The surface this binder covers is a strip of mostly nonpolar helix that runs into an exposed loop, with charged side chains around the edges. It belongs to an antitoxin Xre/MbcA/ParS-like toxin-binding domain-containing protein from Actinomycetes, and a three-helix minibinder of 66 residues lies across it. All structures and binding effects here are computed, not measured.

Target sequence: MSLAPGGPRHRTDSVMIDTADIVRELNDLLTPRIVAGMAGKKDPGQARKWANGSLAVPPPEQERLRFAYDLLKQIESAHRRSVAQAWAITVNPRLGYTTPVKAIREERFNEAAAAMRALLEEAYDG

Starting binder: MDDDDDDDDDAEELMNKIVANMSDEDGKELRKQFRFAQDYAKKHPGDPKAQRIYFDRFLKLLLKVS

In silico complex, binder last:
Amino acid sequence: MSLAPGGPRHRTDSVMIDTADIVRELNDLLTPRIVAGMAGKKDPGQARKWANGSLAVPPPEQERLRFAYDLLKQIESAHRRSVAQAWAITVNPRLGYTTPVKAIREERFNEAAAAMRALLEEAYDG
Amino acid sequence: MDDDDDDDDDAEELMNKIVANMSDEDGKELRKQFRFAQDYAKKHPGDPKAQRIYFDRFLKLLLKVS
């Protein structure tokens, strides 16, 4: 019963996980309405169909959703589910008075990642 | 005039789900601080220092109650 996998707990990038499974987890974490909006859609039915596999996720939407998944899983791992949920929808001072989900919708990935790192560094210091 | 109001409704829906697993007292306080931080940012877009303070207060409470 060895639980010492060598280096840090690196999940392979989300590209190794099926897209439908990623969307299913995101829907559970954020709701289908927010997930659809983060991908640039207004209809939560899109997010539900993506999650059950009845609709393919086009590449630009897939990029946003995989980025969001990687980001939010890191926050959840460092803290807990409710922190990832609340962080995603709270206006962030590092994002110019917008939320991480809106920043991801606008493909401001570097800014969203920096805001996530700031959260992890401050909480560790806390 | 813009679609940001729909996004605010979506965020409130998720906040409701987050607080549903908390005591009524903790949930009420967390929603209050969430709304204050959001409202402050809208009214004072040029004050990132204060926005950071209210954001940090919200997160500290979130970590405490969840």

The binder's first helix passes target R33, I34 and I89, its second meets target I89 to V91, and its third stretches from target Y97 to H79. Each trial mutates the parent sequence, meaning the best binder so far, and mutations carry forward only when they improve on it.

Binder Q51, in helix 3, rests against target P93 and Y97. Where does Q51M land relative to the parent sequence?

Result: On par, as modelled. Methionine touches target V91 and Y97, apparently trading one loop contact for a comparable one.

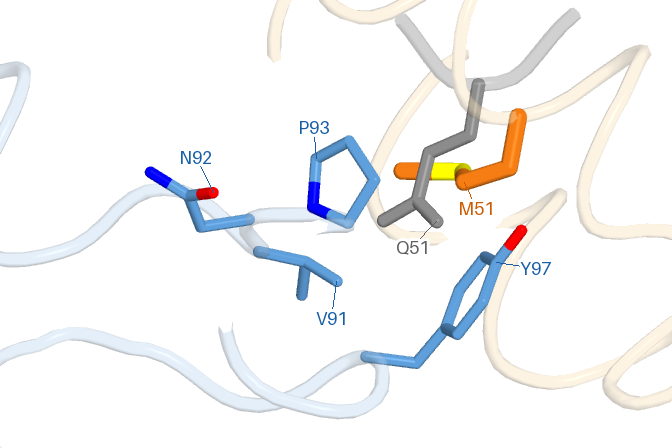
Q51M near target V91, P93 and Y97, with the old side chain gray, the new one orange and target residues blue. Only one of the repeated predictions is pictured each time, with dashes for its possible hydrogen bonds; the text goes by what most predictions agree on, which may be fewer bonds.

Binder F34 lies on target I89 and T90, binder A41 on target V91, and binder P45 on target Y97. Do F34M, A41F and P45F together strengthen binding?

Result: No, predicted binding weakens sharply. Binder M34 and Q38 lose target T90, and position 45 loses its backbone hydrogen bond to target Y97. The new rings find no new partners, though no single mutation can be blamed.

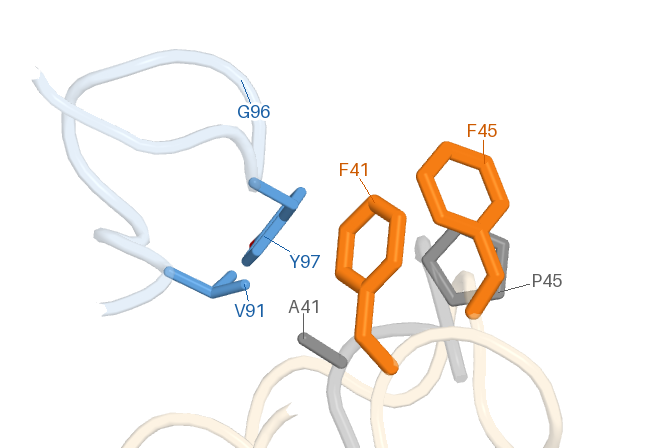
A41F and P45F beside target V91, G96 and Y97.

Binder D6, early in helix 1, has no lasting contact with the target. How does D6Y alter the interaction?

Result: The modelled interaction is about as strong as before. Tyrosine leans on target R33 and hydrogen-bonds to it, but binder E13 loses its salt bridge to that arginine, perhaps cancelling any gain.

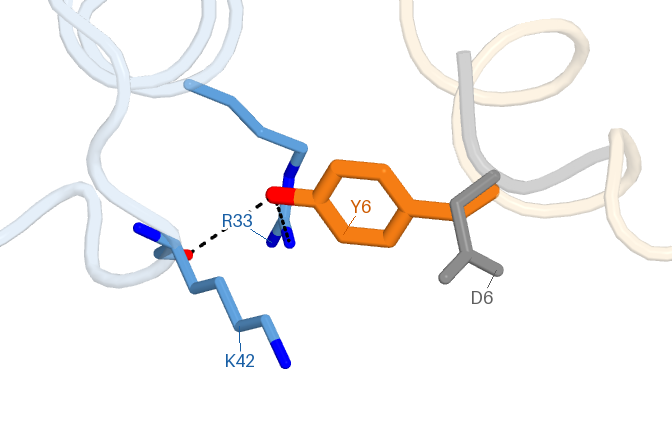
D6Y with target R33 and K42.

In the parent sequence, binder E13 still pairs with target R33. What is the verdict on E13N?

Result: Neutral in the prediction. Asparagine lets go of the target, suggesting that this salt bridge contributes little, as is common where water competes for charges.

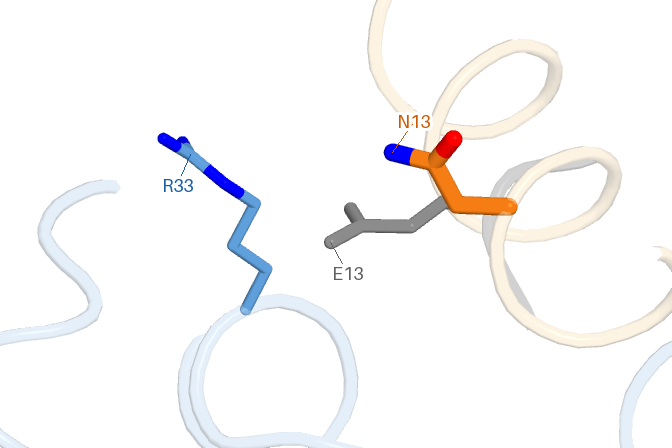
E13N next to target R33.

Binder P45 touches target Y97, binder D56 sits near the similarly negative target E122, and binder L62 covers target S82, V83 and A86. Where does a variant with P45A, D56L and L62V land?

Result: Level with the parent sequence in predicted binding. Valine keeps the same partners and the charge repulsion goes, while the backbone hydrogen bond from position 45 to target Y97 is lost. Gains and losses may balance.

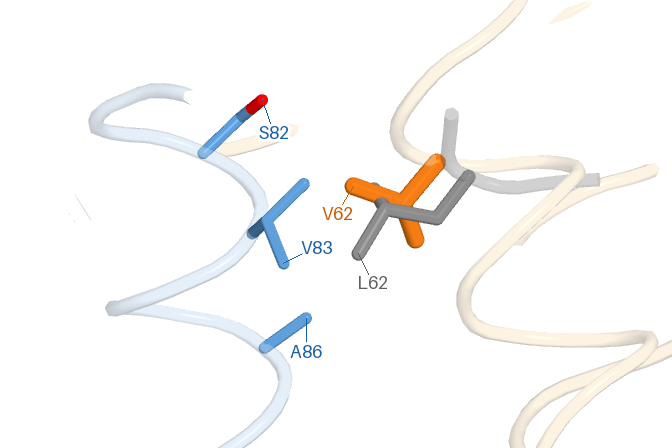
L62V against target S82, V83 and A86.

Binder K17 touches target T31, while binder Q51 and F55 share target P93 and reach target Y97 and T90, respectively. Do K17T, Q51T and F55T bring stronger binding?

Result: No, binding is predicted to weaken. Binder T51 hydrogen-bonds to target Y97, but neither it nor T55 reaches target P93, and binder T17 leaves target T31. The short threonines probably cover too little surface.

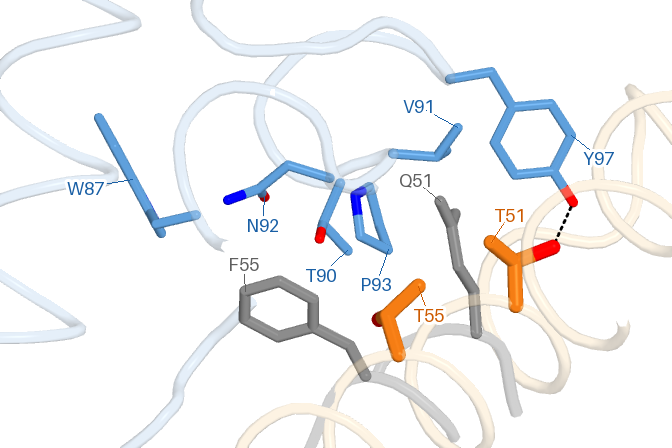
F55T and Q51T around target T90, P93 and Y97.

The ring of binder F55 spans target T90 and P93. How does F55Y change the interaction?

Result: The predicted interaction is enhanced, and F55Y joins the parent sequence. Tyrosine keeps the ring's contacts, and also touches and hydrogen-bonds to target N92. It likely suits this spot because the loop offers a polar partner right beside a nonpolar surface.

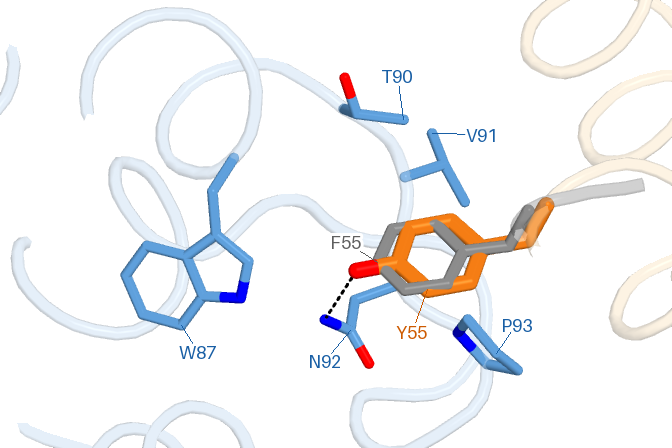
F55Y with target T90, N92 and P93.

Binder D3, near the start of the chain, has no regular partner on the target. What is the verdict on D3E?

Result: Computed to be neutral. The longer glutamate keeps the charge and finds no partner either.

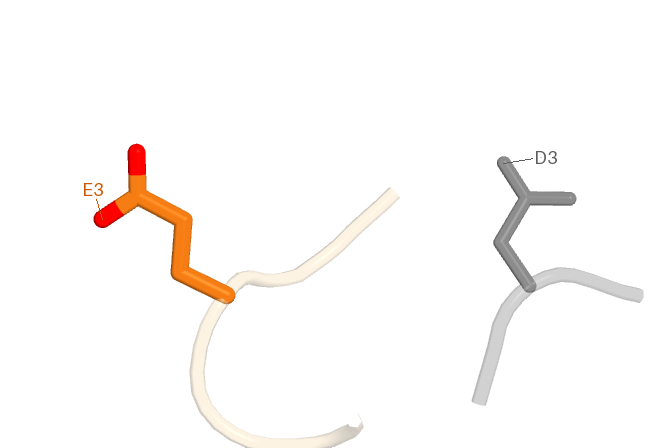
D3E, with the old binder laid onto the new pose and no target residue near enough to draw.

Binder D9, in the same acidic stretch, also stays clear of the target. Where does D9A land against the parent sequence?

Result: On par in the model. Alanine makes no stable contact, so this charge appears dispensable.

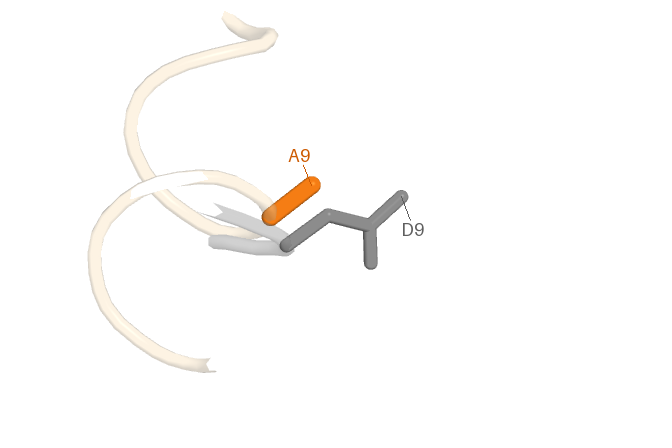
D9A, with no target residue close enough to show.

Binder P48, at the start of helix 3, only grazes target Y97. Does P48K tighten binding?

Result: No, predicted binding matches the parent sequence. Lysine settles on nothing. Elsewhere, binder D4 gains a salt bridge to target K102 while contacts with target P93 and Y97 loosen, with no evident net effect.

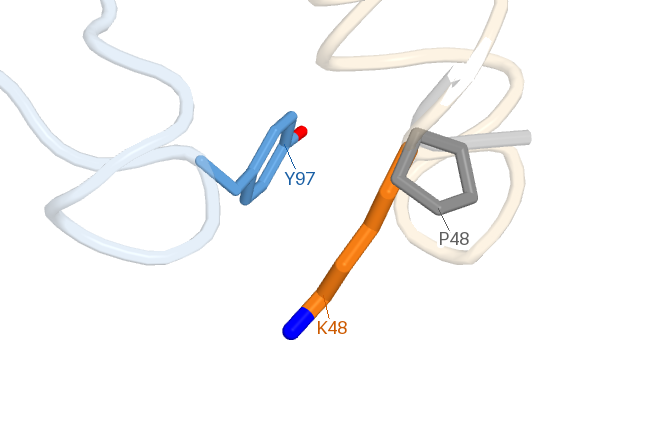
P48K near target Y97.

Binder A11, F34 and F58, one from each helix, converge on target A86, I89 and T90. How do A11D, F34M and F58L alter the interaction?

Result: It is greatly diminished in the prediction. Binder D11 leaves target I89, M34 on the binder loses target T90, and binder L58 loses target A86. Binder Q38 also gives up its hydrogen bonds to the target backbone. Adding a charge while removing two rings plausibly disrupts a nonpolar core.

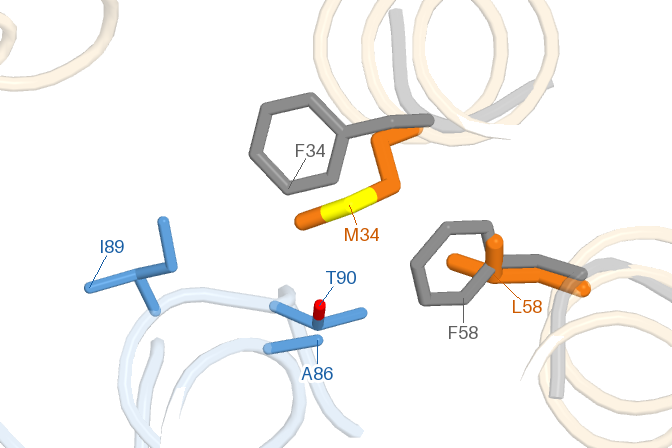
F34M and F58L over target A86, I89 and T90.

Binder D10 lies against target R33 and I34, forming a salt bridge with the arginine. What is the verdict on D10N?

Result: Neutral, by the calculation. The similarly shaped asparagine keeps both neighbors without the salt bridge, again suggesting that charge pairing at target R33 matters little.

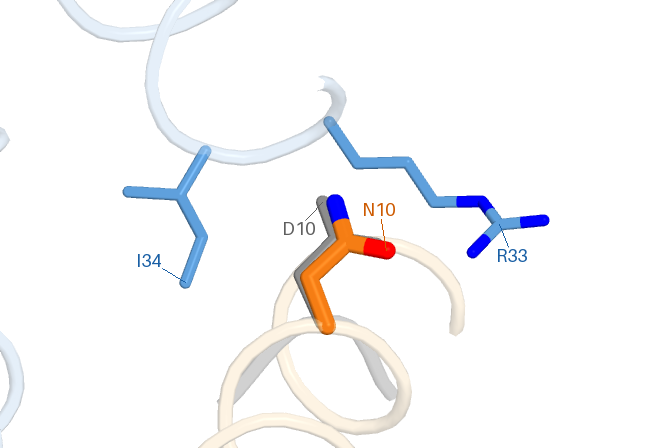
D10N beside target R33 and I34.

Binder Q51 still reaches target P93 and Y97. Where does the shorter Q51N land?

Result: About even with the parent sequence, as computed. Asparagine keeps only target Y97, whose hydrogen bond to the binder backbone shifts from P45 to P48. This edge seems able to rearrange cheaply.

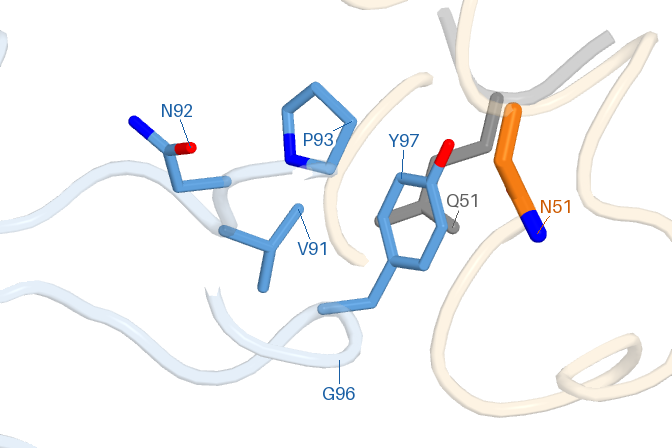
Q51N near target P93 and Y97.

Binder Y55 covers target T90, N92 and P93 and hydrogen-bonds to the asparagine. Does Y55T give stronger binding?

Result: No, modelled binding weakens. Threonine loses those contacts and merely brushes target E122. It has a hydroxyl too, but apparently needs the ring's reach and surface to engage the loop.

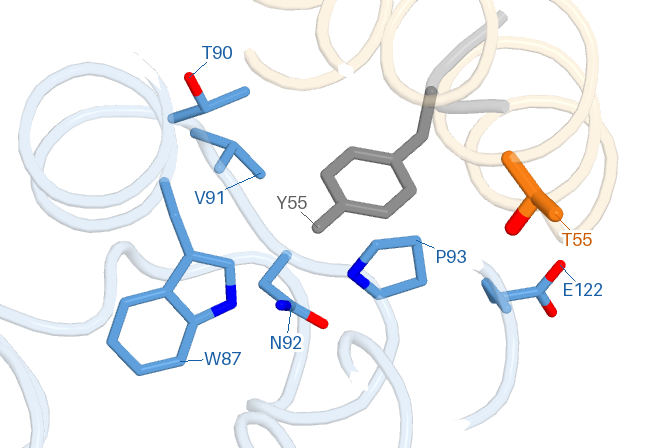
Y55T with target T90, N92, P93 and E122.

Binder F58 presses on target A86 and T90. What does F58G do to the interaction?

Result: The predicted interaction is severely diminished. Glycine has no side chain to fill the space, and binder Q38 loses its hydrogen bond to the backbone of target V91. A cavity is the likely cause, perhaps compounded by glycine's tendency to destabilize helices.

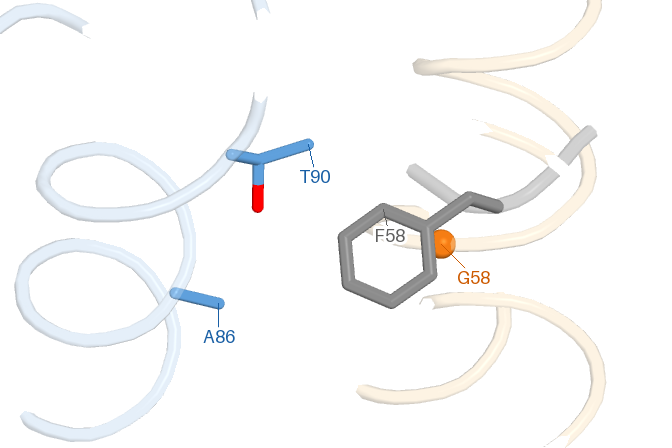
F58G beside target A86 and T90.

Binder L14 nestles among target L30, I34, Q85 and I89. Binder Q38 hydrogen-bonds to the target backbone at I89 and V91, and binder F58 sits on target A86 and T90. What is the verdict on L14Y, Q38L and F58M together?

Result: Strongly detrimental in the prediction. The binder cannot be placed reliably, so there are no contacts to explain the loss. Tyrosine might crowd its site, and a leucine side chain cannot hydrogen-bond, but either cause is conjecture.

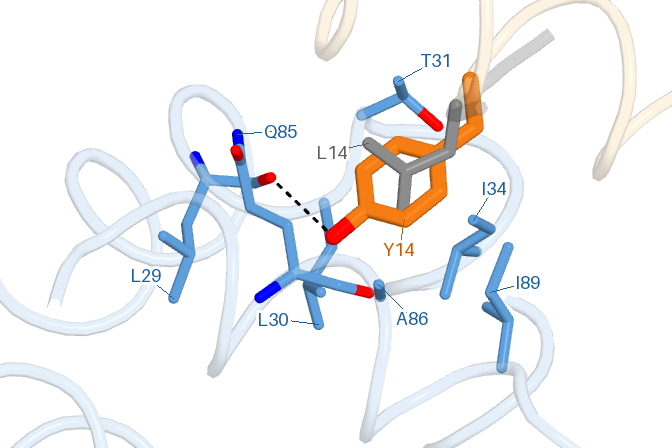
L14Y among target L30, I34, Q85 and I89.

Binder F34 contacts target I89 and T90, binder Q51 target P93 and Y97, and binder L59 target L119. Where does the combination of F34W, Q51M and L59I land?

Result: Above the parent sequence in predicted binding, so all three carry forward. Tryptophan keeps the packing and adds hydrogen bonds to target T90 and the backbone of target I89. Methionine keeps the same partners, and isoleucine adds target Y124. The indole NH is an appealing explanation, especially as Q51M alone is neutral in the starting binder, but neither F34W nor L59I is tested separately.

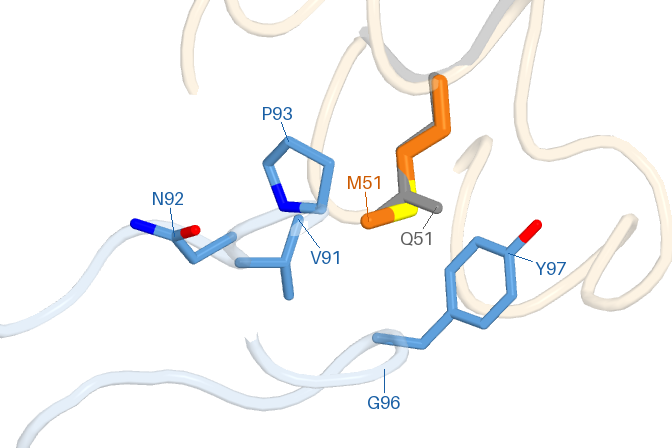
Q51M against target P93 and Y97.

Binder W34 now holds target I89 and T90, binder A41 touches target V91 and Y97, and binder L62 meets target V83 and A86. Do W34Y, A41N and L62W strengthen binding?

Result: No, predicted binding falls steeply. Binder Y34 and N41 both disengage, binder W62 shifts to target S82 and A86, and binder Q38 loses its bond to the backbone of target V91. Helix 2 seems to lose its hold on the loop, though any of the three mutations could contribute.

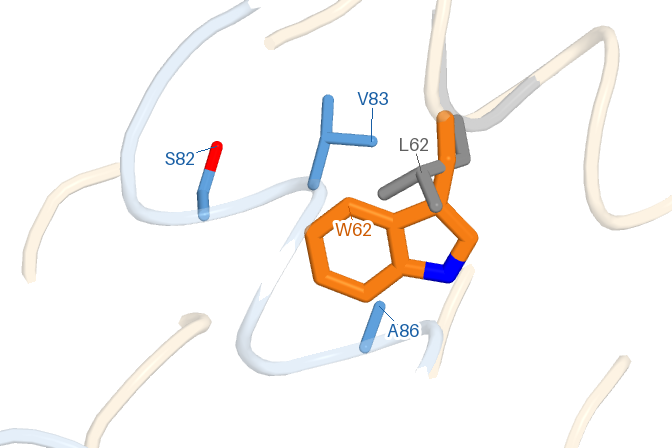
L62W over target S82, V83 and A86.

In the current parent sequence, binder D10 touches target R33 and I34 without a salt bridge. How does D10N affect the interaction in this setting?

Result: Its computed strength is essentially unaltered. Asparagine keeps target R33 and loses target I34, which suggests that the lost contact is a minor one.

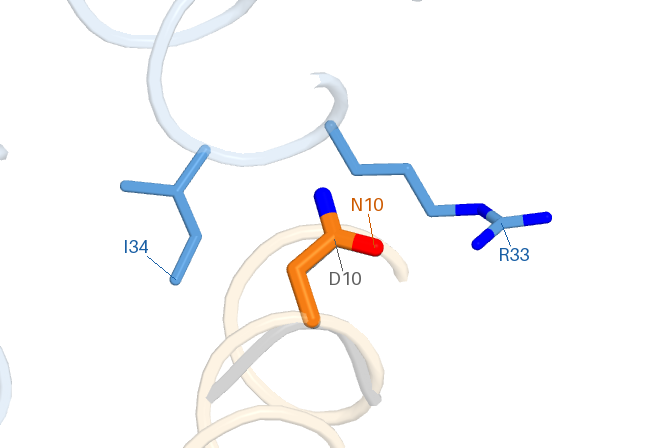
D10N alongside target R33 and I34.

The best design overall carries F34W, Q51M, F55Y and L59I. It is predicted to bind better than the starting binder, and its interface is modelled with confidence.

Final binder: MDDDDDDDDDAEELMNKIVANMSDEDGKELRKQWRFAQDYAKKHPGDPKAMRIYYDRFIKLLLKVS

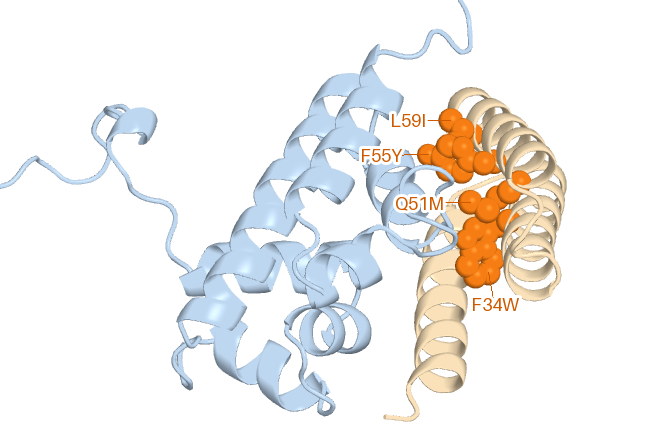
The whole final complex, with the target pale blue, the binder pale orange and the side chains from F34W, Q51M, F55Y and L59I as orange spheres.

Against this target, the predictions favor aromatic side chains over the stretch from A86 to P93, especially rings that can also hydrogen-bond. On the binder, that means tyrosine at 55 and phenylalanine at 58, both supported by single mutations, and tryptophan at 34, supported only alongside M51 and I59. Around them, the best model keeps nonpolar binder residues at 11, 14, 18, 41 and 62, and uses binder Q38 to bond to the target backbone. Its bond to target I89 can go without a predicted penalty, whereas its bond to target V91 disappears only in much weaker models.

Binder position 51 and the acidic positions tried in helix 1 are tolerant, and changing contacts with target R33 makes little predicted difference. The predictions advise against shrinking the rings at binder 55 and 58. With less certainty, since these changes come only in combinations, they also disfavor methionine at binder 34, polar residues in place of alanines 11 and 41, and bulky rings at 14, 41 or 62.